Student: The target is an L,D-transpeptidase-like protein from Micrococcales: MGAQISRRTAVLGIGGVLGAAATAQVAQSSGAFAAPSATGSYRPMQYGSTGNDVRAVQTSLAAAGFWCGSADGSYGALTQQAVMALQKAYGARRTGRVDYWTWTKVHLRRRTYSRYRHDGIEIDKTRQLLLVVRGAAVHSVFNTSTGNGEWFSYQGRWVRATTPSGTFSIFRGGSNGWDYGALGGLYRPRYFNGGIAIHGSPSIPGYAASHGCCRLTTRAQDHLLATGRLAIGTKVRVY
The starting minibinder is: MKKDDSDKEEDLKAMLLQLKDQMKEFAPMFMHLLKKAPDKSPEELKEQMEAIMKQFPKSLKELLKMYTE

The two are predicted to dock like this:
Amino acid sequence: MGAQISRRTAVLGIGGVLGAAATAQVAQSSGAFAAPSATGSYRPMQYGSTGNDVRAVQTSLAAAGFWCGSADGSYGALTQQAVMALQKAYGARRTGRVDYWTWTKVHLRRRTYSRYRHDGIEIDKTRQLLLVVRGAAVHSVFNTSTGNGEWFSYQGRWVRATTPSGTFSIFRGGSNGWDYGALGGLYRPRYFNGGIAIHGSPSIPGYAASHGCCRLTTRAQDHLLATGRLAIGTKVRVY
Amino acid sequence: MKKDDSDKEEDLKAMLLQLKDQMKEFAPMFMHLLKKAPDKSPEELKEQMEAIMKQFPKSLKELLKMYTE
Repeated sequence: MGAQISRRTAVLGIGGVLGAAATAQVAQSSGAFAAPSATGSYRPMQYGSTGNDVRAVQTSLAAAGFWCGSADGSYGALTQQAVMALQKAYGARRTGRVDYWTWTKVHLRRRTYSRYRHDGIEIDKTRQLLLVVRGAAVHSVFNTSTGNGEWFSYQGRWVRATTPSGTFSIFRGGSNGWDYGALGGLYRPRYFNGGIAIHGSPSIPGYAASHGCCRLTTRAQDHLLATGRLAIGTKVRVY
Repeated sequence: MKKDDSDKEEDLKAMLLQLKDQMKEFAPMFMHLLKKAPDKSPEELKEQMEAIMKQFPKSLKELLKMYTE
């Protein structure tokens, strides 16, 4: 269905390469078609969508560093989170759905810029993104939710739900599961500033909604811990 | 352009599937609260229940409001 359009698009996009393609035509005909057909045609996609076109979106999200777990062809929570993170990176509405505009940006496979080139974690409070910086570039990007700046009552005092800006280091963890307290549950927290941690949570909205901690999905938290991105001593830059 | 009825039905199905999956994500918090209930005052239980419920997404709160009216 898209093969004719994909071949025409590939020819237009690789016009200067047509002479070289002749030598690899047999071996590369499925390869050339695989690259354009791996993107597929646009349709609206959202939570619950399935198919090879969902897999193509997931593959492009991953290539641009927007972590979505695996490219399994099933648009679940992690895909929704990654789409929302991409939308945040472009300053778009944070719907978590793939409309045509989002679809075109996903398939550009462009990585997000970090503010700093220092390895570690960046937390962008304006965009509500957590960036893993490695080798002076953004390796991966996660949807996050930080403090909402509102006053709340805690232990008889009014405190502000602030995630303070600055440069910090992760200095301790909690339990290897859920740590429960007066403000709810923290999944596998990693503390970087007093009682403020990066931690897993069952719900991560597109806006700042916490009492000060930086929320990730539980599966993103597990992933970052397993890959050493939240080790003790990791730099955390909040801006 | 007006969203047609099949698009609205698809959106509702996506929301309900997402809410089902999200309720599973909250289950550990509810199970923890139930296990600790005998050891807590009514005020402590209320506070912890409210803390869990504050984490519910808007769509879940809106859906629950619809079904409790």

Tutor: All structures and binding effects we discuss are computed rather than measured.

Student: What's the predicted binding outcome of the binder mutation E25F?

Tutor: A reduction. E25, in the first helix, packs against the target's P202. With phenylalanine there, the binder cannot be placed reliably, so the cause is unclear. The starting design remains the reference.

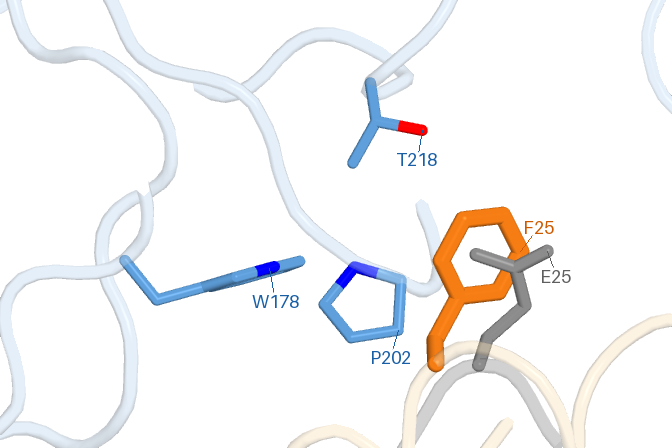
E25F beside target W178, P202 and T218, with the old side chain gray, the new one orange and target residues blue. Throughout, dashed lines are the polar contacts of just the one model drawn; a bond that most other predictions lack is treated as absent in the text.

Student: Does L17D+Q18K favour or disfavour binding?

Tutor: It is predicted to disfavour it strongly. Both original residues rest against target Y47, and Q18 hydrogen-bonds to target Q80. The mutant's placement is uncertain, but charges may be poor partners for that aromatic ring.

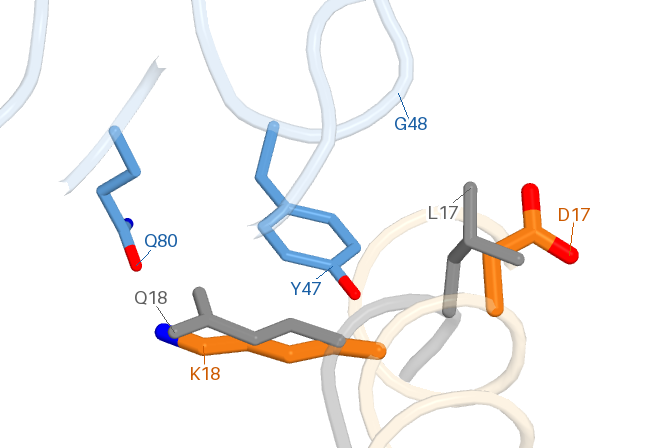
L17D+Q18K with target Y47, G48 and Q80.

Student: Would Q18F+P28D be a gain or a loss?

Tutor: A predicted gain, making it the reference. F18 keeps the Y47 contact and packs on Q80 instead of hydrogen-bonding. P28 touched target W178 and Y180, whereas D28 has no lasting contact. The binder shifts, its Q22, E25 and M29 gaining hydrogen bonds to target P202, T218 and Y180 respectively. This candidate alone cannot tell us which mutation helps.

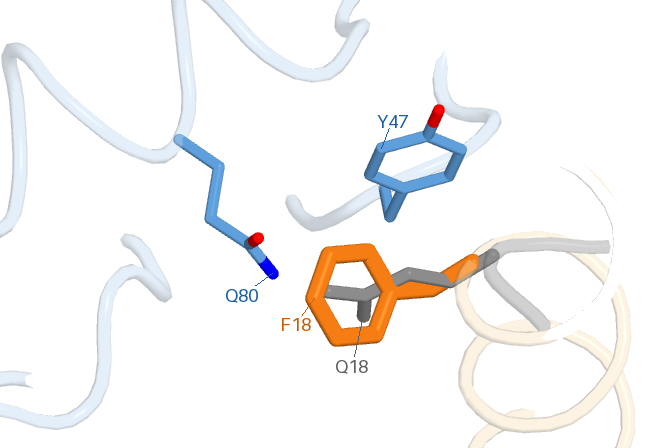
Q18F with target Y47 and Q80.

Student: True or false: D21E+M29V would cost some binding.

Tutor: True, and the predicted loss is large. The longer E21 still touches target Y47 but loses the hydrogen bond. Short, branched V29 keeps packing on target W178 but no longer on Y180 or P202. The binder also moves, and its E62 lets go of target S203 and P205. Either mutation could be responsible.

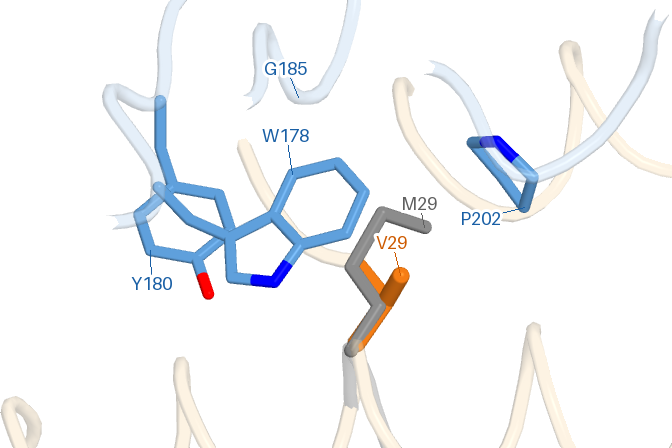
M29V with target W178, Y180, G185 and P202.

Student: Is E69S worth pursuing?

Tutor: Not for binding, which is predicted to be about the same. The binder's last residue hydrogen-bonds to target R93 through backbone, and serine does likewise. We keep E69.

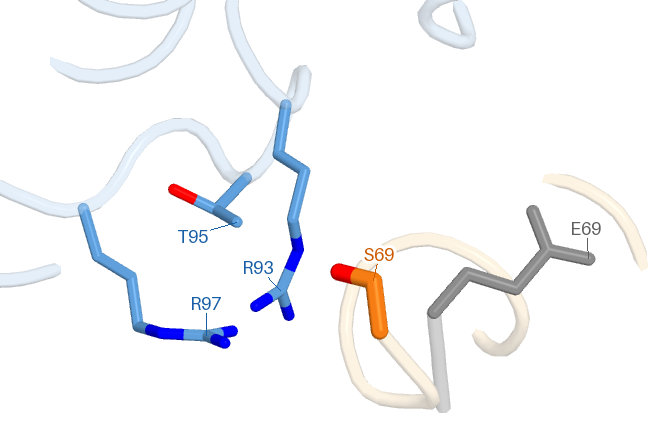
E69S with target R93, T95 and R97.

Student: What's the expected outcome of D11E+L17P?

Tutor: A reduction. E11 trades a hydrogen bond to target Q46 for a salt bridge with target R97. P17 still touches Y47, but proline lacks the backbone NH a helix needs and may distort it. The two effects aren't separated.

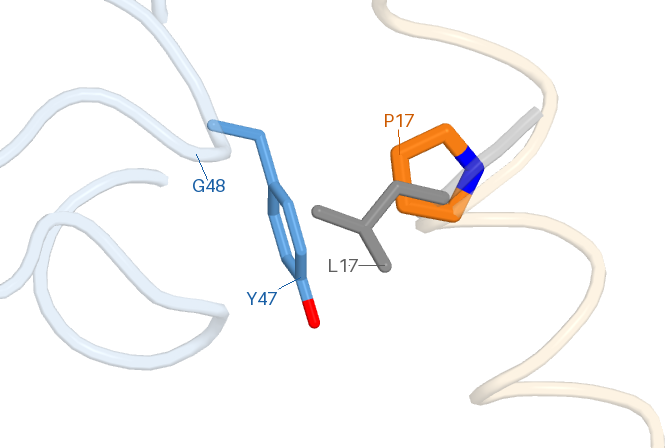
L17P with target Y47 and G48.

Student: Comment on whether L63R favours binding.

Tutor: It sharply disfavours it in the prediction. Leucine and arginine both pack on target S203 from the second helix, so the contacts don't explain this. Perhaps the long, charged side chain is hard to accommodate there.

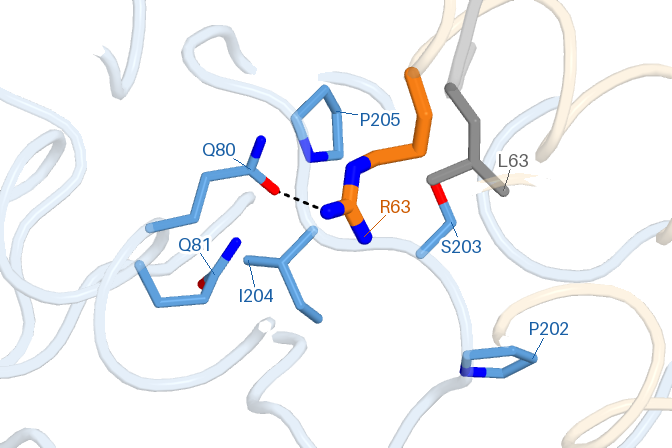
L63R near target Q80, P202, S203 and P205, with the old binder overlaid on the new pose.

Student: And L33R+L63A, gain or loss?

Tutor: A predicted loss. R33 still lies against target Y180 but loses the backbone hydrogen bond L33 made, while little A63 no longer holds contact with S203. Either could contribute.

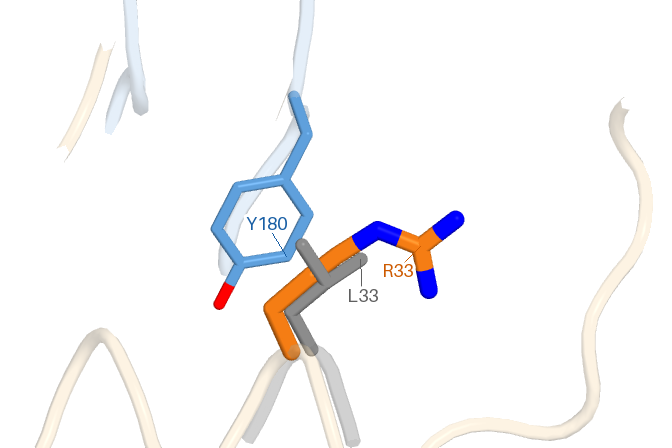
L33R with target Y180.

Student: True or false: M29L would weaken binding.

Tutor: True, according to the prediction. Leucine keeps packing on target W178 and Y180 but loses P202 and the backbone hydrogen bond to Y180. Valine also missed P202, which suggests that methionine's long, unbranched chain is what spans this patch.

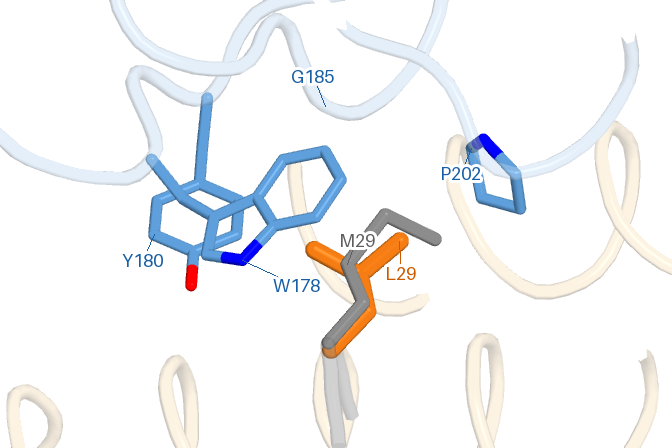
M29L with target W178, Y180, G185 and P202.

Student: Is the reversion F18Q worth pursuing?

Tutor: Yes, it is predicted to bind better and becomes the reference. Glutamine packs on target Y47 as phenylalanine did, and its amide restores the hydrogen bond to Q80. That apparently outweighs contacts lost elsewhere, including binder L63 with target S203. Only P28D now remains, so the earlier gain traces to it.

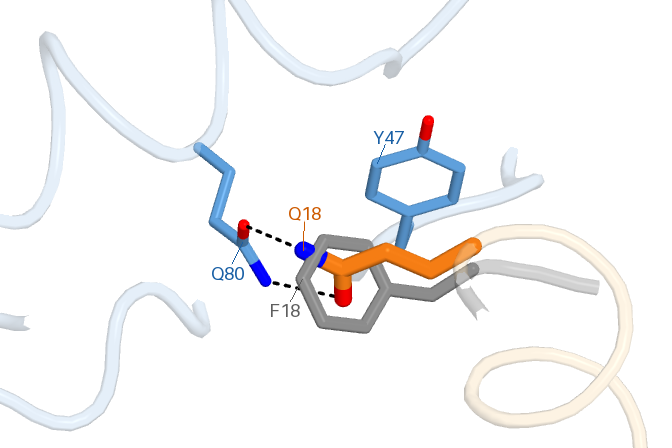
F18Q with target Y47 and Q80.

Student: What's the binding outcome of H32N?

Tutor: No meaningful predicted shift. H32 packs on target W178 and Y180 and hydrogen-bonds to the latter. The smaller asparagine keeps only W178, but binder D28 and K36 gain hydrogen bonds to that tryptophan, possibly compensating. H32 stays.

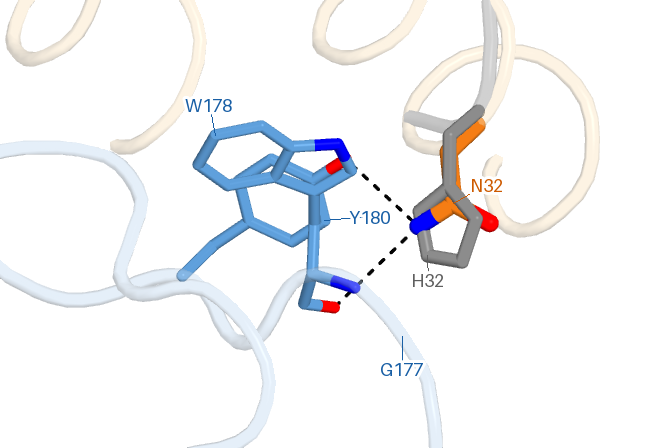
H32N with target G177, W178 and Y180.

Student: Does Q18L+Q48R favour or disfavour binding?

Tutor: It disfavours predicted binding. L18 still packs on target Y47, and R48, in the second helix, on target Y180. However, the glutamines' hydrogen bonds to Q80 and the Y180 backbone disappear, as does binder Q22's to P202. Packing alone seems insufficient, though neither mutation can be singled out.

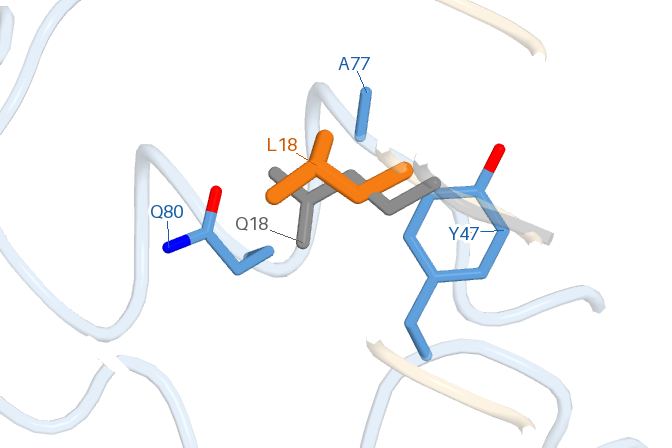
Q18L with target Y47, A77 and Q80.

Student: Would H32N+E69Q be a gain or a loss?

Tutor: Neither, as modelled. N32 again gives up Y180 while D28 and K36 bond to W178. Q69 loses the backbone hydrogen bond and only grazes target R93 and R97. The reference stands.

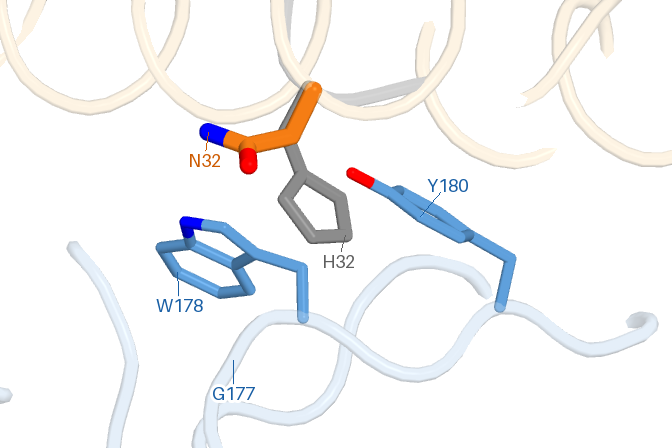
H32N with target G177, W178 and Y180.

Student: True or false: F26Y+H32N would cost some binding.

Tutor: False; predicted binding is retained, though not improved. Tyrosine's ring rests on target P202 just as phenylalanine's does, with no new bond from its hydroxyl. N32 makes the same trade as before, and neither mutation is kept.

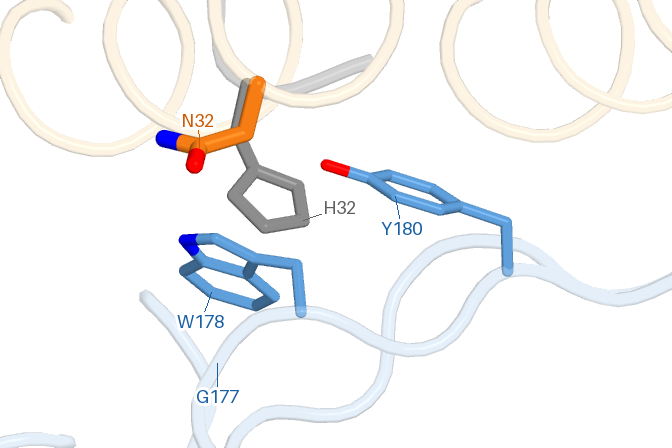
H32N with target G177, W178 and Y180.

Student: Is E69Q alone worth pursuing?

Tutor: Not for binding, which is computed to be essentially unchanged. Q69 merely brushes R93 and R97, so both the side chain's charge and the hydrogen bond to R93 appear dispensable.

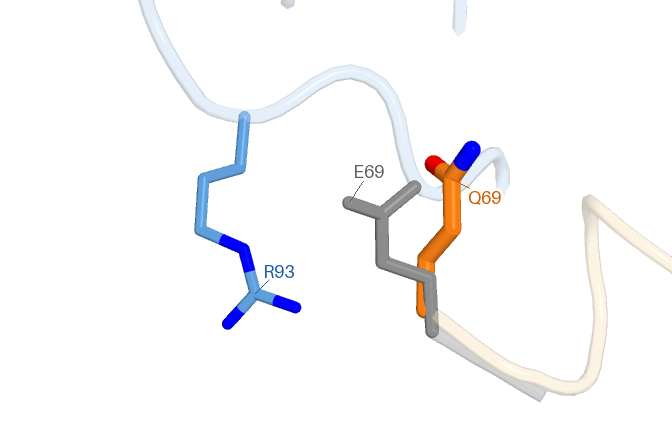
E69Q with target R93.

Student: What's the predicted outcome of K58I+Y67W?

Tutor: A large reduction. K58 only skims target H211, and Y67 the area around target Y47 and Q80. Neither replacement makes a stable contact. The binder shifts, and its E62 loses a hydrogen bond to S203, packing on P205 and a salt bridge with target R215. The damage may therefore be indirect, and could come from either mutation.

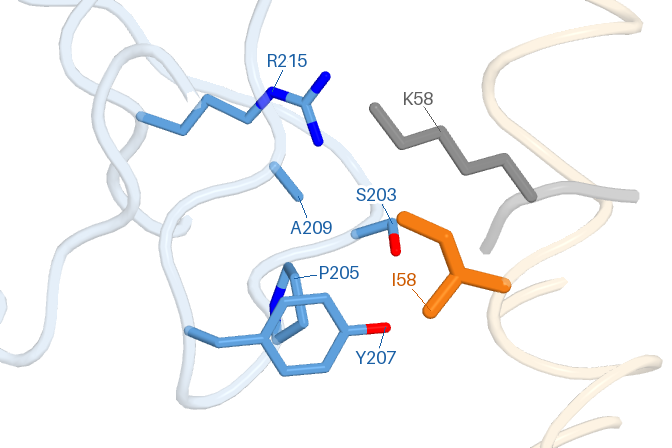
K58I near target S203, P205, Y207 and R215, with the old binder overlaid on the new pose.

Student: Which design is best overall?

Tutor: The starting design with P28D alone, predicted to bind far better than the start, with a confidently modelled interface: MKKDDSDKEEDLKAMLLQLKDQMKEFADMFMHLLKKAPDKSPEELKEQMEAIMKQFPKSLKELLKMYTE

D28 lost proline's contacts, so its benefit is probably indirect. Removing proline may relax the first helix and let its neighbours settle against the target.

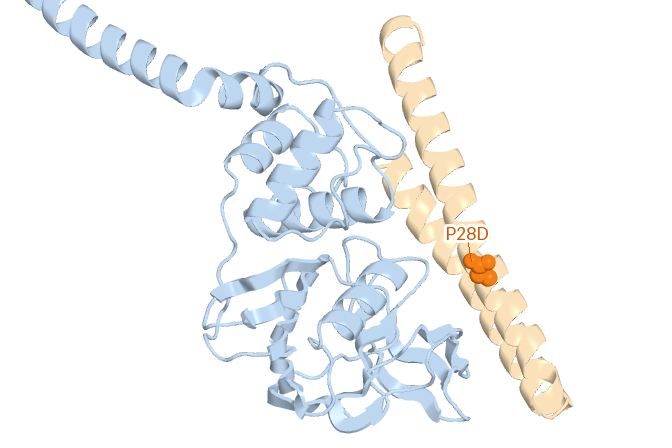
The final complex, with the target pale blue, the binder pale orange and the changed side chain as orange spheres.

Student: What does this target want from a binder?

Tutor: The predictions favour packing against its exposed rings, supported by hydrogen bonds. At target Y47 and Q80, that means hydrophobic L17, short, acidic D21 and the amide of Q18. Around target W178, Y180 and P202, it means flexible M29, flanked by L33 and Q48, with E25 reaching target T218. Acidic E62 engages target S203 and R215. Only Q18, E25 and M29 among these have support from single mutations.

Binder position 26 tolerates either phenylalanine or tyrosine, 32 accepts asparagine, and 69 accepts serine or glutamine. The predictions argue against proline at 28, phenylalanine at 18 or 25, branched side chains at 29 and arginine at 63. Less certainly, because these come from paired mutations, they discourage charge or proline at 17 and changes that pull E62 away from the target.